The surface this nanobody covers combines an exposed strand, the loops near it and a largely hydrophobic patch between helices. It belongs to an HPr-rel-A system PqqD family protein from Bacteroidota, and the sequence may be a single domain of that protein. All structures and effects on binding described here come from computer prediction, not from laboratory measurement.

Target sequence: MKINENLAISESGFLFNPSTGESFTVNPIGAEIIELMKEGKTEAEISEKIIKSYEVDIKTLQKDLHDFSEILRHHQLLDQYEETKN

Starting nanobody: QVQLVESGGGLVQAGGSLRLSCAVSGRTFYITLLGWFRQAPGKEREFVAGIVVLAGETYVADSAKGRFTISRDNAKNSVYLQMDSLKPEDTALYYCAALRSLIVPLSDLGGVYDYWGQGTQVTVSS

The two are predicted to dock like this:
């Protein structure tokens, strides 16, 4: 899963998708996750970092990461490169 | 994991002002949006105002624009709704609400929130 390279996150945590014209806000954890995704971190690496930094259990975080990814995909915030199952 | 407790409701004459408070406790680092909703007798619950936690940006429903102001005090973990120029139509049970999603489309500010307080009654007499 790779964040869309055209996506910019402001320092105040706003996101804008120029392809759809939609704007989004994130919480501090969401902002950190986006930065880790831009660094090419895996879901496992992201989970480990977030667990060390916040009082959140792994099961809650895994569900939140899944929901986060689905929102990103639904709103075209993930890499627009077509997935060919590879 | 998040608790919300509203206060500040009461009886006020039309044209008056009232300030509602919401104490937010628990795992607040996970909250993306804080908002005020209201429900009048026989009506559906409606969005009144919201604040984006990270950016501090605020949004107010058209029915309250120019009259109500939402603000947040990070040090006290509190959210406020300043209500000015009150009308009898503002009579309702006012709820504080919080949304814990990691990302929220700005089109969803009036959508479904995860945590709700018990509400505080505001009654505006004519």
């Amino acid at each position: 899963m790779k964040i869309n390279e055209n996506l910019a996150i402001s320092e105040s945590g706003f996101l804008f998708n120029p392809s759809t014209g939609e704007s989004f806000t994130v919480n501090p954890i969401g902002a950190e996750i986006i930065e880790l995704m831009k660094e090419g971190k895996t879901e496992a690496e992201i989970s480990e970092k977030i667990i060390k930094s916040y009082e959140v259990d792994i099961k809650t975080l895994q569900k939140d990461l899944h929901d986060f990814s689905e929102i990103l995909r639904h709103h075209q915030l993930l890499d627009q490169y077509e997935e060919t199952k590879n | 994991q998040v608790q919300l407790v509203e206060s500040g409701g009461g009886l006020v004459q039309a044209g008056g002002s009232l300030r509602l408070s919401c104490a937010v406790s628990g795992r607040t680092f996970y909250i993306t949006l804080l908002g005020w909703f209201r429900q009048a007798p026989g009506k559906e619950r409606e969005f009144v105002a919201g604040i984006v936690v990270l950016a501090g940006e605020t949004y107010v429903a058209d029915s309250a624009k120019g009259r109500f102001t939402i603000s947040r005090d990070n040090a006290k973990n509190s959210v406020y709704l300043q209500m000015d120029s009150l009308k009898p139509e503002d009579t309702a049970l006012y709820y504080c609400a919080a949304l814990r999603s990691l990302i929220v489309p700005l089109s969803d500010l009036g959508g479904v929130y995860d945590y709700w307080g018990q509400g505080t009654q505001v009654t505006v007499s004519s």

Residues are numbered sequentially along each chain, not by an antibody scheme. At the start, the binder's CDR3 pairs backbone to backbone with the target's Ser23, Thr25 and Asn27, while CDR1 lies by the target's Ile29 and Asp64, and CDR2 by its Ser12 and Phe14. Each round mutates the best design so far and is judged against it.

What does Arg27Lys + Leu102Met, in CDR1 and CDR3, do to the starting design? The pair is predicted to be harmless but no help, and is not kept. Lysine preserves arginine's hydrogen bond to the backbone of the target's Glu55. Methionine, greasy like leucine, still lies against the target's Ile29, Asp64 and Phe68, trading Gly30 for Ile33.

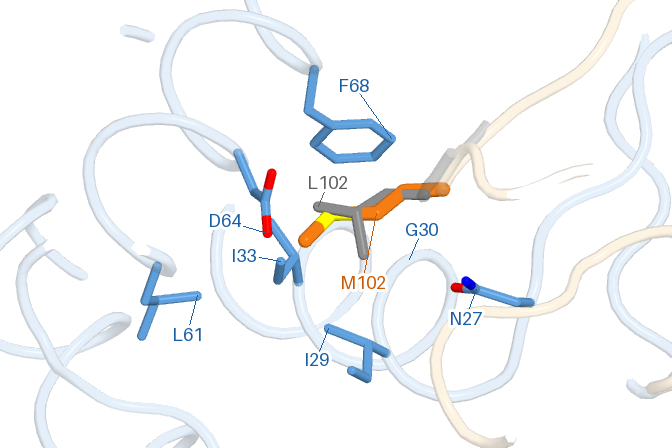
Leu102Met near the target's Ile29, Ile33 and Phe68, with the old side chain gray, the new one orange and target residues blue. Here and below, any dashes link polar atoms that lie close in one sampled model; the text goes by what most predictions agree on, which may be fewer bonds.

How does Ala55Ser in CDR2 fare? Computed binding stays about level, so alanine remains. Serine keeps the contact with the target's Ser12 but loses Phe14, as does the binder's Glu57. Those particular contacts appear to count for little.

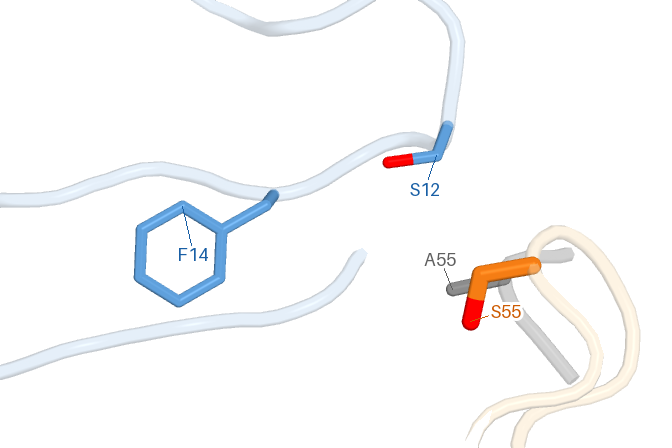
Ala55Ser beside the target's Ser12 and Phe14.

What follows from Leu54Trp + Leu102Lys, in CDR2 and CDR3? Predicted affinity is lower, and the pair is dropped. Tryptophan extends leucine's contacts to the target's Asn27, Pro28 and Ala31, and lysine forms a salt bridge with its Asp64. However, the binder's Tyr30 no longer packs against that aspartate. Burying a charge beside the target's Ile29 and Phe68 may cost more than the bridge repays, though the bulky tryptophan could also be responsible.

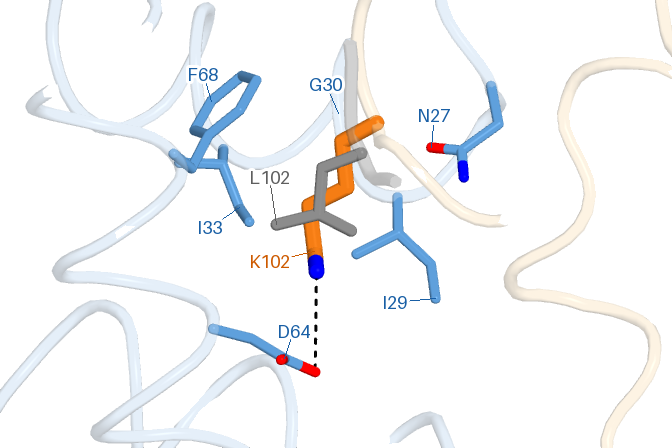
Leu102Lys among the target's Ile29, Asp64 and Phe68.

What happens with Tyr30Ser in CDR1? The modelled interface deteriorates, so tyrosine stays. Its ring rests on the target's Ile29 and Asp64, and it hydrogen-bonds to the aspartate. Serine retains only the backbone bond to the target's Asn27, and is probably too short to replace the rest.

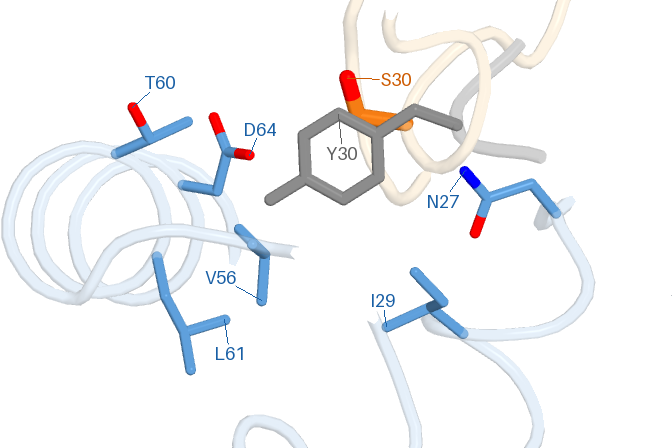
Tyr30Ser with the target's Asn27, Ile29 and Asp64.

And Leu33Ile, also in CDR1? This mutation is predicted to be helpful, and it gives a new best design so far. Leucine only grazes the target's Thr25, whereas isoleucine sits against it. Branching close to the backbone may also help hold this part of the binder in shape.

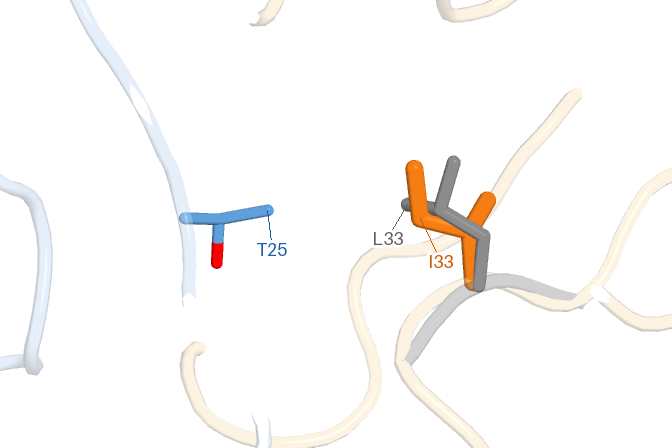
Leu33Ile next to the target's Thr25.

Where does Ala55Gly + Leu106Pro, in CDR2 and CDR3, lead? Computed binding goes down sharply, and the pair is discarded. Glycine gives up alanine's packing on the target's Ser12 and Phe14. Proline loses leucine's contacts with the target's Phe14 and Thr25 and, having no amide hydrogen, its backbone bond to Ser23. Broken strand pairing is the likelier cause, although the two mutations are not separated here.

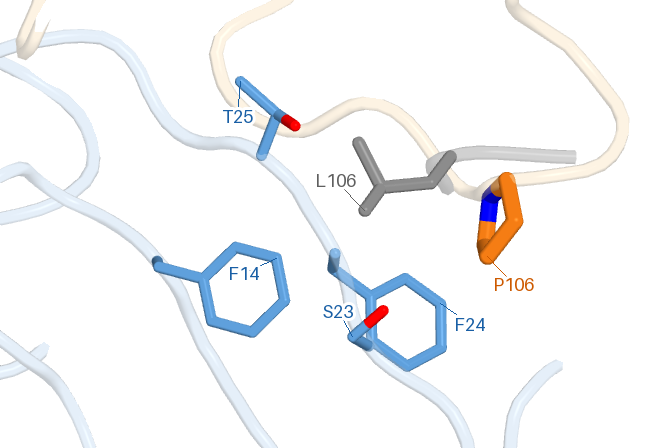
Leu106Pro along the target's Phe14, Ser23, Phe24 and Thr25.

What comes of Val52Gly + Pro105Arg, in CDR2 and CDR3? Predicted affinity hardly moves, and neither is adopted. Glycine loses valine's contact with the target's Thr25. Arginine keeps proline's contacts with the target's Phe24 and His75 and adds a salt bridge to Glu22. The effects may cancel, or both may be small.

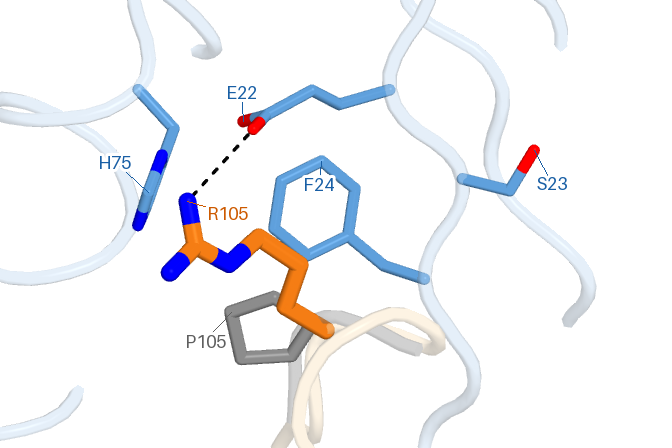
Pro105Arg near the target's Glu22, Phe24 and His75.

How does the binder respond to Arg100Asn + Ile103Asn in CDR3? The pair is expected to reduce affinity greatly and is rejected. Position 100 loses its salt bridge to the target's Asp64. Isoleucine nestles among the target's Leu15, Phe24, Val26, Phe68 and Ile71, but polar asparagine reaches only Phe68. A charge pair and a hydrophobic anchor vanish together, and either could explain much of the loss.

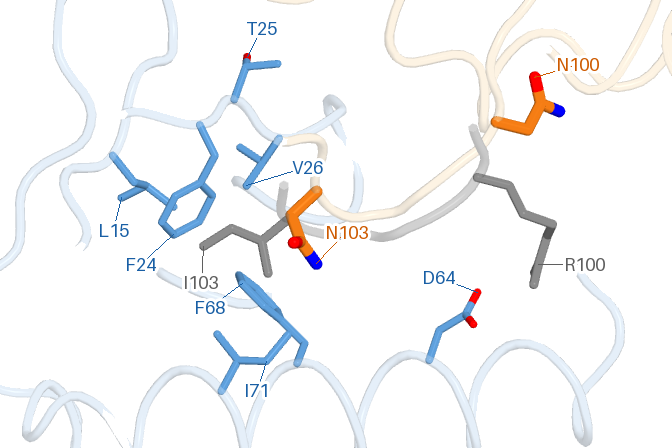
Ile103Asn + Arg100Asn with the target's Phe24, Val26, Asp64, Phe68 and Ile71.

What is the effect of Ala55Gly + Leu102Phe, in CDR2 and CDR3? The modelled interface improves, and both mutations are carried forward. Phenylalanine meets the same target residues as leucine does in the best design so far: Ile29, Gly30, Ile33, Asp64 and Phe68. Its larger ring may fill that space better, but the credit cannot be divided. Glycine again scarcely reaches the target's Ser12, and its acceptance here points to proline as the problem in the earlier pair.

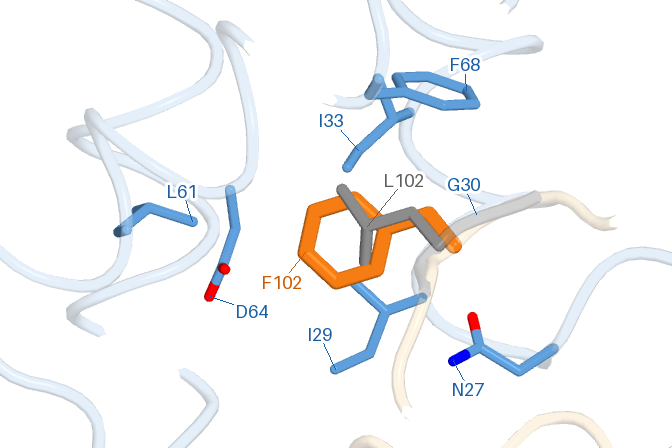
Leu102Phe amid the target's Ile29, Gly30, Ile33 and Phe68.

What about Leu54Gly + Val104Trp, in the same two loops? Predicted affinity is higher, so both join the best design so far. Glycine surrenders leucine's packing on the target's Ser12, Gly13, Val26 and Pro28, but new hydrogen bonds appear from the backbone of the binder's Gly55 to the target's Ser12, and from those of its Phe29 and Ile31 to the target's Asn27. Tryptophan keeps valine's backbone bond to the target's Thr25 and adds contact with Ile71. A more pliable CDR2, the added packing or both may account for the gain.

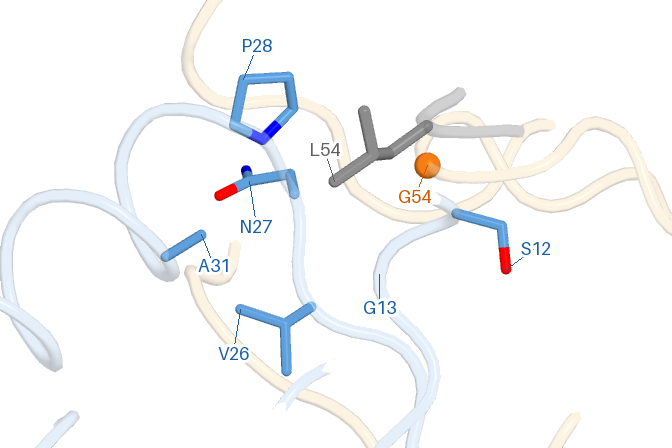
Leu54Gly near the target's Ser12, Gly13, Val26 and Pro28.

How does Ile33Val in CDR1 compare? Computed binding is essentially unchanged, and isoleucine is retained. Valine, one carbon smaller, only brushes the target's Thr25. This suggests that the branched shape the two share matters more than the contact itself.

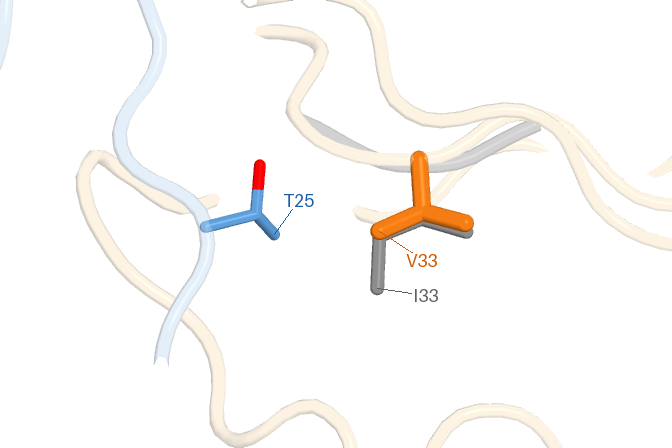
Ile33Val next to the target's Thr25.

What results from Arg100Lys + Phe102Lys in CDR3? The modelled interface deteriorates badly, and the pair is set aside. Despite its positive charge, Lys100 does not reproduce arginine's salt bridge with the target's Asp64. Lys102 loses the ring's contacts with the target's Ile29 and Asp64, and the binder's Tyr30 also stops packing on that aspartate. Lysine again seems ill suited to the hydrophobic patch, though the missing bridge may matter as much.

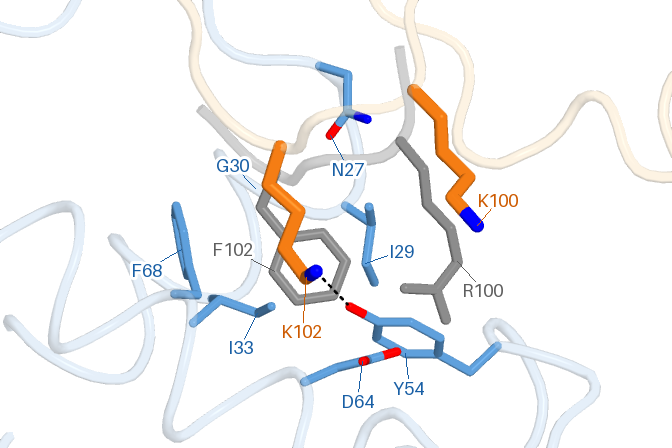
Phe102Lys + Arg100Lys with the target's Ile29, Asp64 and Phe68.

What does Leu99Asp in CDR3 do? It is predicted to be harmful and is not kept. Neither residue makes lasting contact with the target, so direct contacts offer no explanation. Elsewhere, the binder's Ser101 loses its backbone bond to the target's Asn27, and its Ile103 leaves the target's Ile71, hinting that leucine supports the loop's shape.

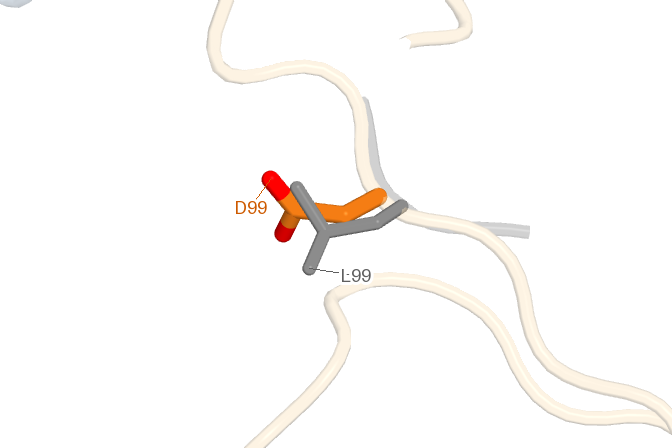
Leu99Asp, with no target residue close enough to be drawn.

How does Phe29Asp in CDR1 turn out? Computed binding goes down, and phenylalanine stays. Aspartate still touches the target's Tyr54 but loses the packing on Ile29 and the backbone bond to Asn27. A small charged group is probably a poor cover for this nonpolar spot.

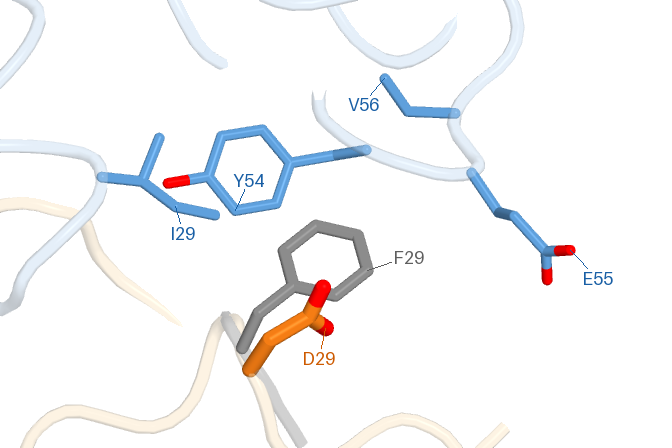
Phe29Asp beside the target's Ile29 and Tyr54.

What follows Gly55Ser + Phe102Val, in CDR2 and CDR3? Predicted affinity is far lower, so both are dropped. Serine keeps the backbone bond to the target's Ser12 and adds some packing there. Valine still touches the target's Gly30 and Phe68 but no longer reaches Ile29, Ile33 or Asp64. Since serine at position 55 was tolerated in an earlier design, an underfilled patch at 102 is the more plausible cause.

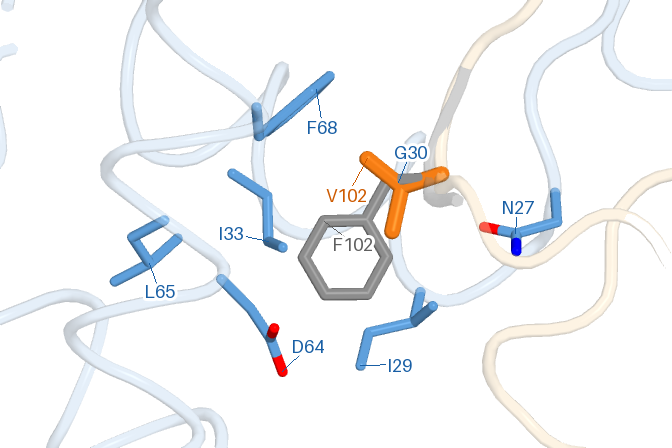
Phe102Val among the target's Ile29, Gly30, Ile33 and Phe68.

And Val52Gly + Trp104Thr, again in CDR2 and CDR3? The pair is expected to enhance affinity, and both enter the best design so far. Threonine, which suits extended strands, keeps the backbone bond to the target's Thr25 while giving up tryptophan's contact with Ile71. Glycine largely withdraws from Thr25, and the binder's Val53 now packs on that residue and forms a backbone hydrogen bond to it. The extra room may let CDR2 settle closer, but neither mutation is tested alone.

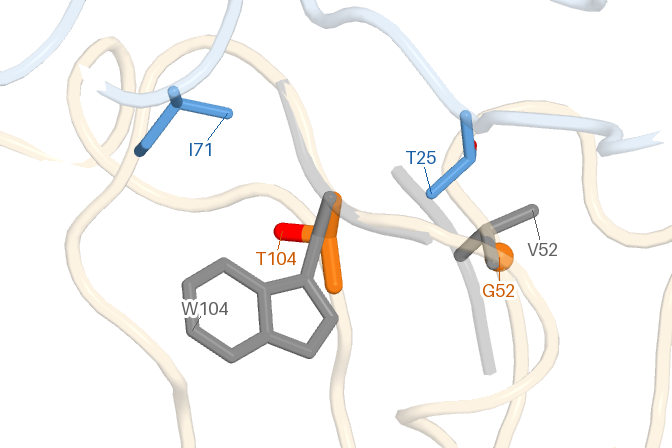
Trp104Thr + Val52Gly with the target's Thr25 and Ile71.

What happens with Ile33Ala in CDR1? Computed binding goes down, and isoleucine remains. By now it only skims the target's Thr25, and alanine makes no lasting contact. The binder's Val53 also loses its packing on the target's Thr25 and Val26, so position 33 may act mainly as a support for CDR2.

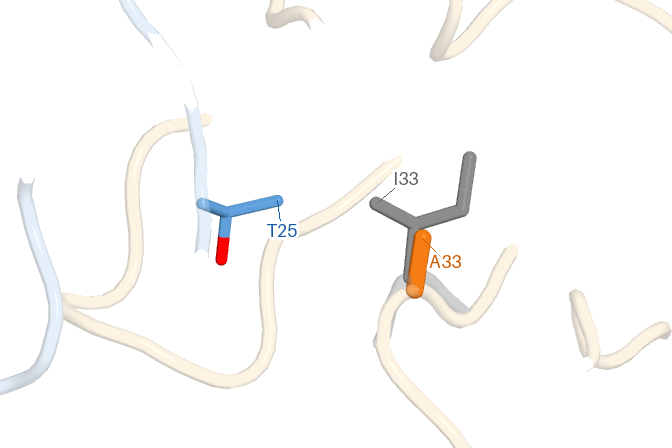
Ile33Ala next to the target's Thr25.

What is the outcome of Tyr30His + Leu106Ser, in CDR1 and CDR3? The pair is predicted to be harmful and is left out. Histidine keeps the hydrogen bond to the target's Asp64 but loses tyrosine's packing there and on Val56. Serine keeps the backbone pairing and adds hydrogen bonds to the target's Ser23, yet abandons leucine's packing on Phe14, Ser23, Phe24 and Thr25. The new polar bonds apparently do not make up for the surface lost at one or both sites.

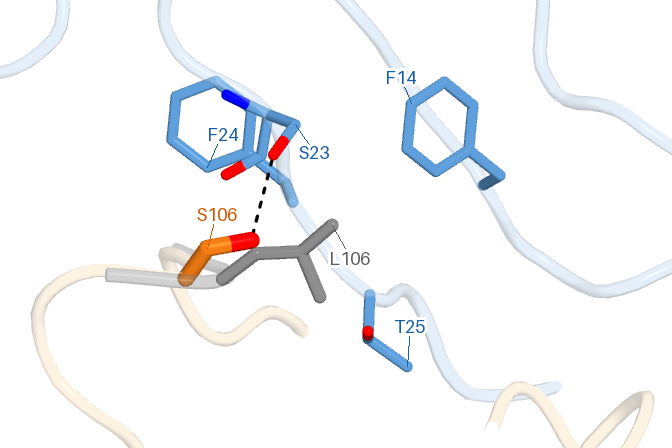
Leu106Ser along the target's Phe14, Ser23, Phe24 and Thr25.

The best design overall carries Leu33Ile + Val52Gly + Leu54Gly + Ala55Gly + Leu102Phe + Val104Thr. Its predicted binding is far better than that of the start, and its interface is modelled with confidence.

Final nanobody: QVQLVESGGGLVQAGGSLRLSCAVSGRTFYITILGWFRQAPGKEREFVAGIGVGGGETYVADSAKGRFTISRDNAKNSVYLQMDSLKPEDTALYYCAALRSFITPLSDLGGVYDYWGQGTQVTVSS

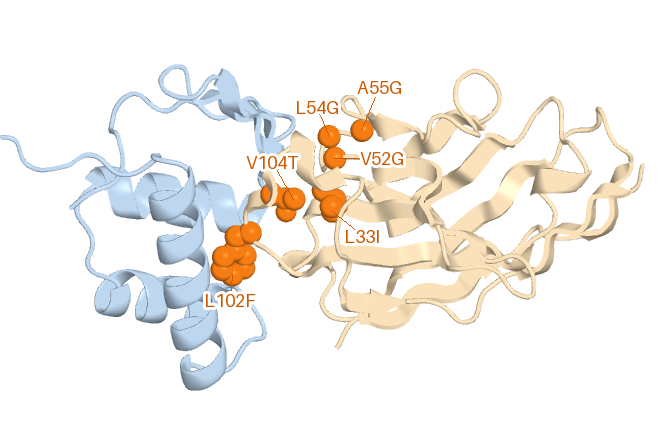
The final complex, with the target pale blue, the binder pale orange and side chains that differ from the start as orange spheres.

For this target, the predictions favor a CDR3 whose backbone at positions 102, 104 and 106 pairs with the target's Asn27, Thr25 and Ser23. They favor a large hydrophobic side chain at 102, with phenylalanine in the best design, and Ile103 against the target's Phe24, Val26, Phe68 and Ile71. Leu106 covers the target's Phe14 and Phe24, while position 104 needs no bulk. The target's Asp64 is met by the binder's Arg100 and Tyr30, with the binder's Phe29 covering nonpolar surface nearby. Behind these contacts, the modelled interface prefers isoleucine or valine at 33 and leucine at 99, and does well with glycines at 52, 54 and 55.

The predictions argue against aspartate at 29 or 99, serine at 30 and alanine at 33. On the less certain evidence of paired mutations, they also disfavor replacing Arg100, lysine or valine at 102, asparagine at 103, and proline or serine at 106.